# Side-chain swaps in a minibinder against a marsupial lipocalin-family protein

The target is a lipocalin/cytosolic fatty-acid binding domain-containing protein from Metatheria.

Target sequence: MGGGMWGIRMAVVLLSMGQVPICTFQVQNNITSMPELNISQAKGHWNFISLATNEKLSEEDKQDIKMSLTVFSPFANGSVNVQTTTVSSEGVCMEINTTYSKGNISEQYRSNDGSPCYFIVIDTDYKNYGIIYIGNIENKNDFQIKLYGRTKVVTEEVFKKFKKVAKSFGVPGKNLIMLSRSEPCS

Starting minibinder sequence: MRFDFRDLSGADRPIYARLYRAYSRLPRRRRRRADDPDAVRRLYLVYRLEGGPAPPDARLRLRRRR

This is the structural model for those sequences.
Amino acid sequence: MGGGMWGIRMAVVLLSMGQVPICTFQVQNNITSMPELNISQAKGHWNFISLATNEKLSEEDKQDIKMSLTVFSPFANGSVNVQTTTVSSEGVCMEINTTYSKGNISEQYRSNDGSPCYFIVIDTDYKNYGIIYIGNIENKNDFQIKLYGRTKVVTEEVFKKFKKVAKSFGVPGKNLIMLSRSEPCS
Amino acid sequence: MRFDFRDLSGADRPIYARLYRAYSRLPRRRRRRADDPDAVRRLYLVYRLEGGPAPPDARLRLRRRR
């Protein structure tokens, strides 16, 4: 009867009863990936609909961040190319192209060439929506949670899923950023 | 060109410099916009938030929308 790890953790918690800040780190650090993800089914076009982040942005800055088009291109070797295209308010198009590889850490896709960045697919039905966590191995507080849709809208049920995920990382629904629409570059 | 880079982290300074150079090479219209520090700052914000924490050497291209 007992879990050695659980027993040790419970002893520490019991000594400081009701003040389990170390245990609450599990909520902030417990990133639940989608079970049995088939990344090849996520191939194709996605619209970036909403962002959860703790970064403070002015209302002007929020209007400058546009609903971008993202193309997921999985490869047979398990890597995925992610191409994001967006337009600034002054009509300048920006294209960002990054290839992620699946590393030894389960469910993490990491960028190439020394960046500590990674993404985890939290939830997707492949044909309507995707919820992606983007993290930084060197700084746990540097994260983004993104809601994508195959179209420019998602159902209320899907948006409620996104709100719940964001809240579990300390981003309340009132702080979610709905991205402004723009004409795509291509 | 009076932007002060002192507020950027060491990892972000190469990204900002790449954006500044790419923006400066865009085709000119009748009005020059190369000295608009808000334009490059806005592009940097887009890179960070829409590209995610992409590495500084991610392939990055700028062009005018047609």

All the structures and binding effects here are predicted by a model, so experiments might tell a different story.

Step 1. We begin with three swaps in the binder: Y23H, L43R and D57R. Y23, in the first helix, grazes the target's E90 and V92. L43, in the second helix, rests on target V92 and M94, and D57, in a loop, lies against target D113. The variant scores far below the starting design, which remains the current lead. The model cannot place it reliably, so there are no new contacts to examine. Putting a charged arginine on a hydrophobic patch is a plausible cause, but we cannot separate it from the other swaps.

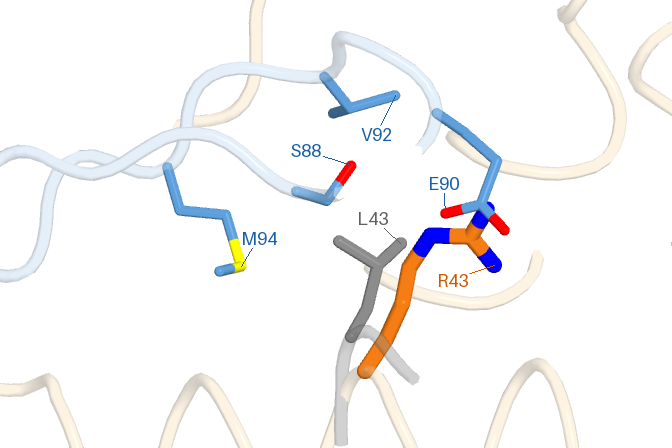
Binder swap L43R near target S88, E90, V92 and M94, with the old side chain in gray, the new one in orange and target residues in blue. Throughout, dashed lines are the polar contacts of just the one model drawn; the text follows the consensus of the predictions, so the two can differ.

Step 2. Next comes P53L, in the loop after the binder's second helix, where the proline sits against target C117 and I134. The calculation ranks the variant about level with the current lead, and we keep the proline. Leucine holds both contacts and adds target F119, while binder L49 loses touch with target L51. This nonpolar site seems to accept either side chain.

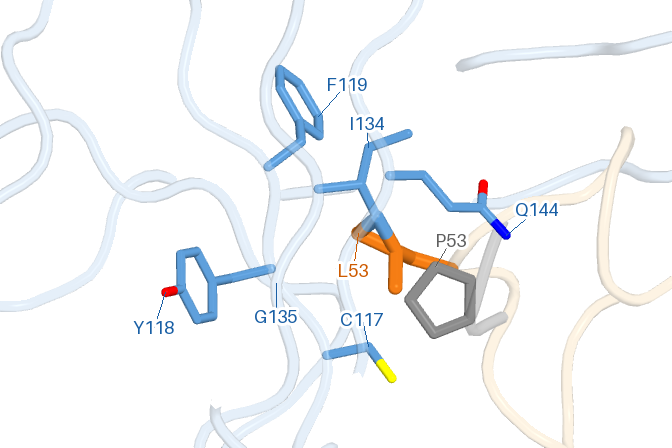
Binder swap P53L, with target C117, Y118, F119 and I134.

Step 3. In the binder's strand we try L60K, replacing a leucine that leans on target M94. By the model, this design is much less likely to bind, and it is dropped. No dependable arrangement of the complex emerges. Because the swap stands alone, we can infer that the position needs its nonpolar contact: lysine brings a charge that a methionine cannot compensate.

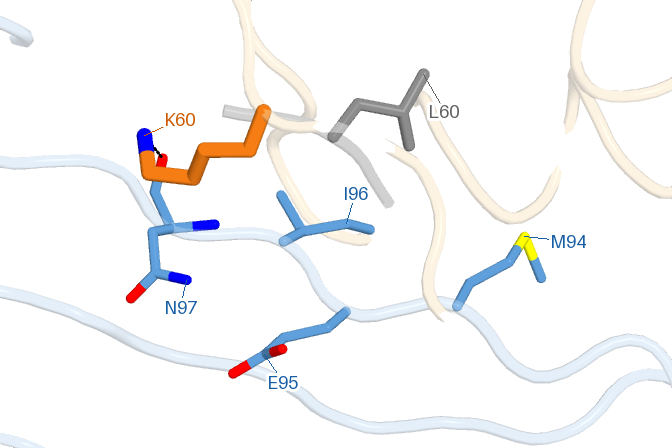
Binder swap L60K, with target M94, E95, I96 and N97.

Step 4. We return to the binder's loop for D57N. The aspartate touches target D113, putting two negative charges close together. The variant is expected to be a stronger binder, and it becomes the current lead. Asparagine still lies against D113, and binder P53 now also reaches target Y118 and F119. The likely benefit is relief of repulsion with little change in shape. D57R also removed the negative charge in step 1, but its companion swaps may have hidden any gain.

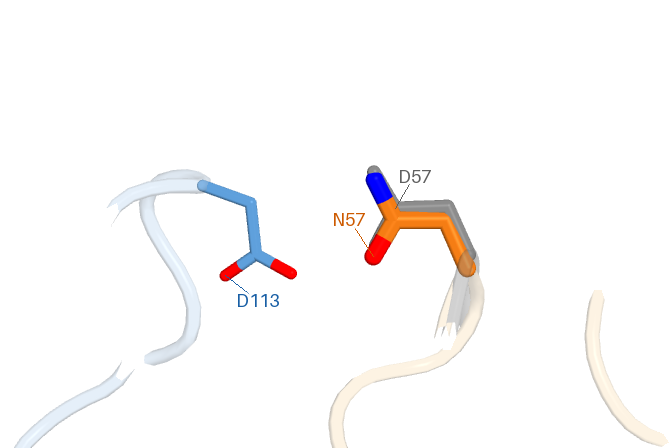
Binder swap D57N, with target D113.

Step 5. Now we combine L26N, L45M and L62E. Binder L26, in a loop, touches target V92; L45, in the second helix, meets target D61; and L62, in the strand, covers target V92 and M94. The calculation strongly disfavors the combination, so the current lead stands. The model finds no trustworthy placement for it. Two leucines around V92 have become polar or charged, which probably spoils a hydrophobic cluster, though no single swap can be blamed.

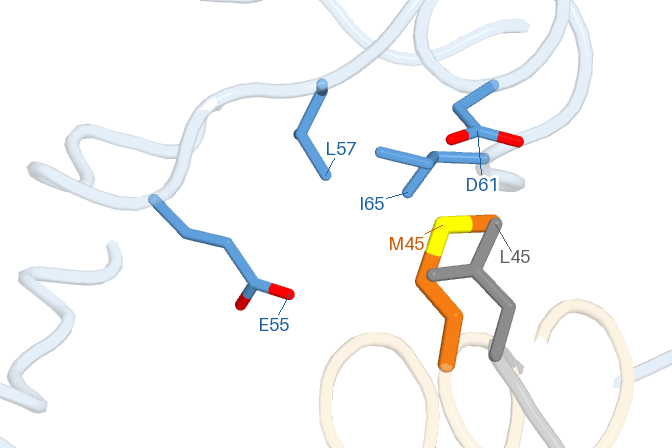
Binder swap L45M, with target E55, L57, D61 and I65.

Step 6. The swaps here are M1A, V46L and L49M. M1, at the binder's tip, has no lasting contact with the target. In the second helix, V46 touches target M94, while L49 sits among target L51, L57 and I65 and has a backbone hydrogen bond to target K146. This design ranks higher, and all three swaps join D57N in the current lead. L46 now rests on target T86 and S88. M49 keeps L51, I65 and the hydrogen bond, trading L57 for target E55. Binder R42 and L45 gain packing against target E90 and I65 respectively, and binder N57 leaves target D113. The longer side chains may seat the helix more snugly, but the credit belongs to the set.

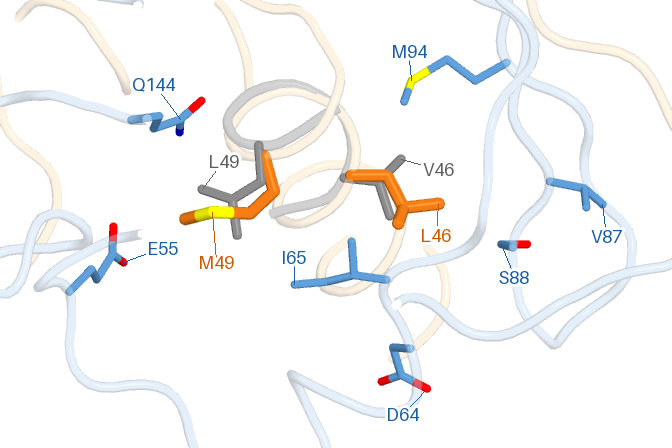
Binder swaps L49M and V46L, with target E55, I65, S88 and M94 among the residues drawn.

Step 7. We try A39S, Y47H and A54G together. In the binder's second helix, A39 touches target E90, and Y47 lies on target M94 and I96. In the following loop, A54 makes a backbone hydrogen bond to target Y100. The result ranks far lower than the current lead and is set aside. S39 hydrogen-bonds to E90, H47 keeps the tyrosine's partners, and salt bridges appear elsewhere. However, G54 loses its hold, and binder P53 slips off target Y118 and F119. A floppier loop and a smaller, more polar ring may cost more than the new polar contacts return.

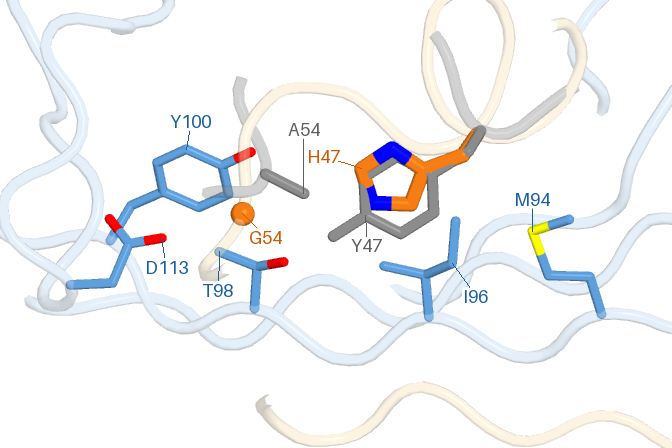
Binder swaps Y47H and A54G, with target M94, I96, T98, Y100 and D113.

Step 8. This time Y47H comes with P55N and P56A. Binder Y47 covers target M94 and I96. In the loop, P55 touches target T98, S111 and D113, while P56 has no regular partner. The variant is expected to be a weaker binder, and we do not keep it. H47 retains its neighbors, and both N55 and the backbone of A56 hydrogen-bond to D113. Yet binder P53 again loses target Y118 and F119, and binder A54 loses its bond to target Y100. Removing the prolines may relax a useful loop shape, although the histidine could also contribute.

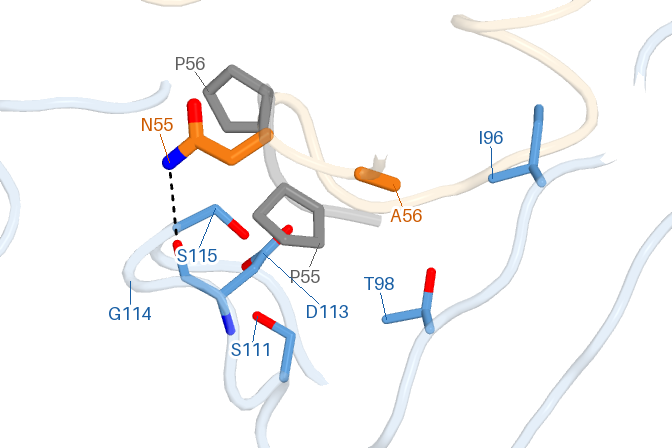
Binder swaps P55N and P56A, with target T98, S111, D113 and S115.

Step 9. Consider R63W, in the binder's strand. The arginine pairs backbone to backbone with target C93 and lies against both C93 and target C185. The calculation has no real preference between the designs, so the current lead stays. Tryptophan preserves those contacts and spreads onto target T85 and E95. Backbone pairing depends little on the side chain, which may explain why such a large change is tolerated.

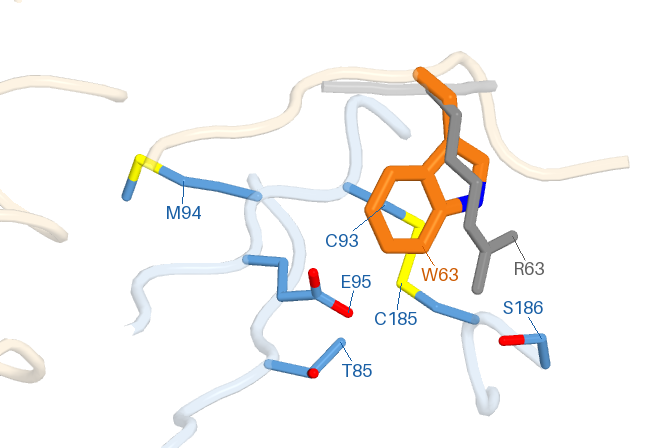
Binder swap R63W, with target T85, C93, E95 and C185.

Step 10. We now combine A39S, E50V and R63W. Binder A39 touches target E90, and R63 touches target C93 and C185. E50, in the binder's second helix, nestles against target F48, I65 and T86, and hydrogen-bonds to target S68, T86 and the backbone of K66. The variant scores about the same as the current lead and is not adopted. V50 gives up those hydrogen bonds, keeps F48 and T86, and makes a backbone bond to target K146. S39 bonds to E90, and W63 again spreads out, adding a bond to the backbone of C185. Perhaps the glutamate's bonds only just repay the cost of taking its charge out of water, or perhaps the swaps offset one another.

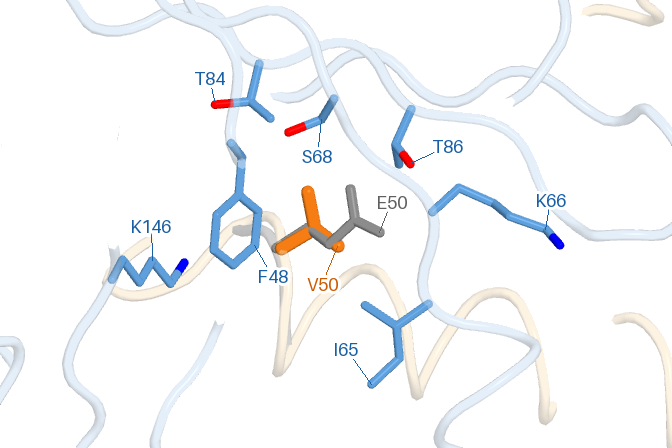
Binder swap E50V, with target F48, I65, K66, S68, T86 and K146.

Step 11. Here Y47H and A54G are joined by R63W. The old binder residues meet, respectively, target M94 and I96, target Y100, and target C93 and C185. The calculation disfavors this set, leaving the current lead in place. H47 keeps its partners and W63 makes its broader contact, but G54 loses Y100 and only brushes target S115. Binder E50 also loses its hydrogen bonds to target K66 and T86, while gaining a backbone bond to target K146. Since R63W alone is neutral, suspicion falls on the other two swaps.

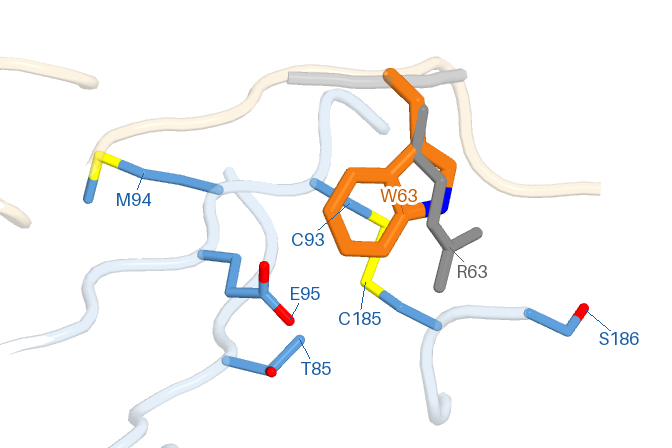
Binder swap R63W, with target T85, C93, M94, E95, C185 and S186.

Step 12. We take Y47H by itself, changing the binder's helical tyrosine that lies over target M94 and I96. It scores far below the current lead, and the tyrosine stays. The binder docks differently, with H47 making no consistent contact. The larger, more hydrophobic ring probably helps anchor the helix. This swap may therefore have contributed to the losses in steps 7, 8 and 11, even though histidine keeps its contacts there.

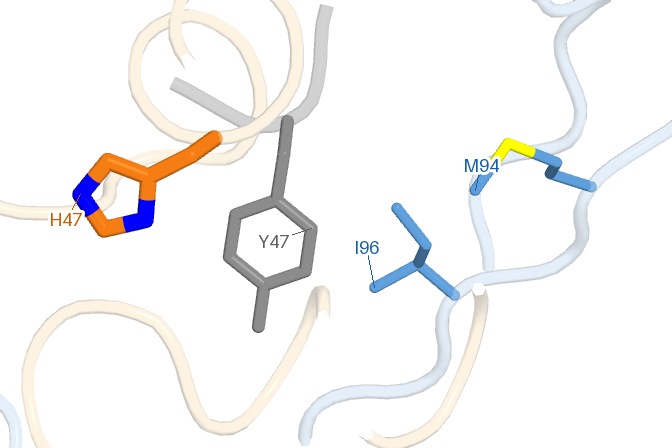
Binder swap Y47H, with target M94 and I96.

Step 13. Now A39S stands alone, replacing the alanine in the binder's second helix that touches target E90. The model makes this variant much less likely to bind, so we keep alanine. The binder shifts to another position, where serine only skims E90. Serine favors helices less than alanine does, which could matter. Still, the same swap is present in step 10 with no net loss, so its effect appears to depend on context, and the contacts do not explain why.

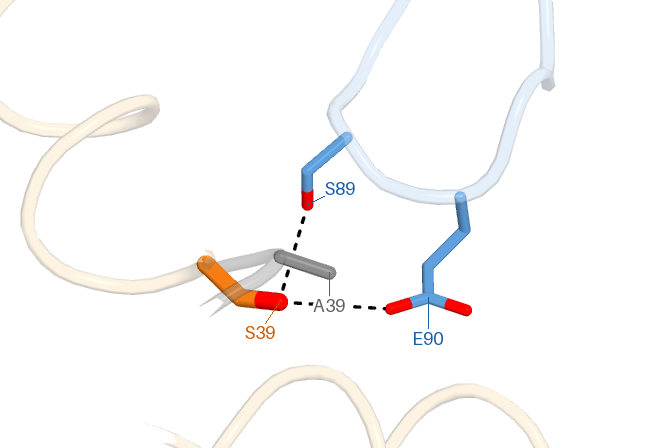
Binder swap A39S, with target S89 and E90.

Step 14. We turn to P56A alone, at a binder loop position with no persistent target contact. The design ranks far lower and is not carried forward. Alanine finds no partner either. Farther away, binder E50 loses target I65 and its hydrogen bonds to target K66 and T86, while binder L46 moves against I65 and K66. The effect looks indirect: proline's rigid backbone may hold the loop and the adjoining helix in position.

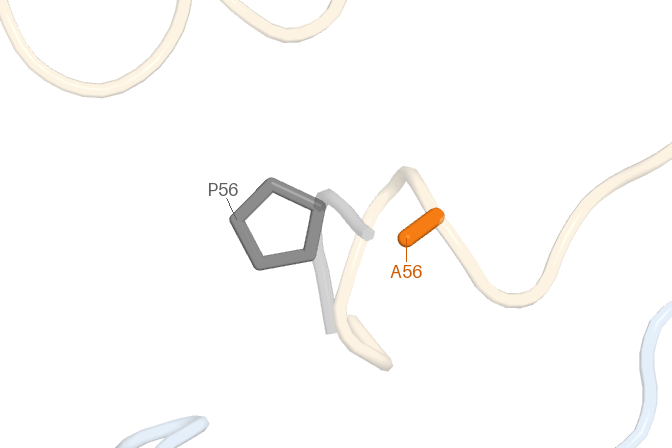
Binder swap P56A, with the old binder laid onto the new pose and no target residue close enough to draw.

Step 15. In the binder's first helix we try Y23A, at a tyrosine that rests on target V92. The variant is expected to be a much weaker binder, and the current lead is unchanged. The binder settles in a different orientation, with A23 just grazing target M94. The ring probably completes the hydrophobic cluster around V92 and may brace the binder's own fold. That would also fit step 1, which includes Y23H.

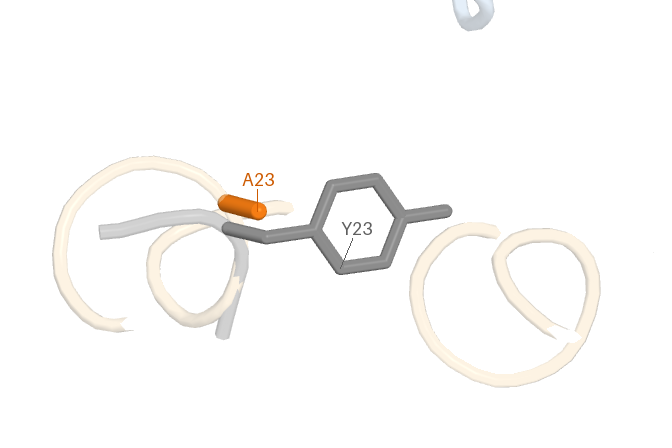
Binder swap Y23A, with the old binder superimposed on the new pose and no target residue near enough to show.

The best design overall is the one from step 6, carrying M1A, V46L, L49M and D57N. It ranks far above the starting design, and the model is confident of its interface.

Final minibinder sequence: ARFDFRDLSGADRPIYARLYRAYSRLPRRRRRRADDPDAVRRLYLLYRMEGGPAPPNARLRLRRRR

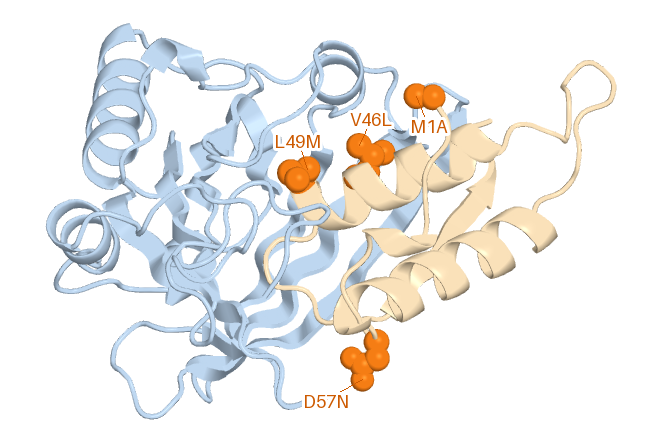
The whole final complex, with the target in pale blue, the binder in pale orange and the side chains that differ from the start as orange spheres.

So what does this target want from a binder? The predictions favor hydrophobic cover over its V92, M94 and I96, supplied by binder Y23, L26, L43, Y47, L60 and L62. Single swaps support keeping the tyrosines at 23 and 47 and the leucine at 60, while the evidence for the other leucines comes only from combined swaps. Alongside this patch, binder R59, R61, R63 and R65 pair their backbones with target N97, E95, C93 and G91, and position 63 accepts either arginine or tryptophan.

In the binder's second helix, the favored design has leucine at 46 against target T86 and S88, and methionine at 49 against target L51 and I65. Binder R41 and R42 form salt bridges with the target's acidic E60, D61, D64 and E90. In the binder's loop, the predictions favor a nonpolar residue at 53 facing target C117, F119 and I134, proline at 56, and neutral asparagine over aspartate at 57.

The calculations argue against putting charges or smaller side chains on the hydrophobic patch, placing a negative charge beside target D113, loosening the binder's loop, or swapping binder A39 for serine on its own. Extra hydrogen bonds or broader contact do not by themselves raise predicted binding.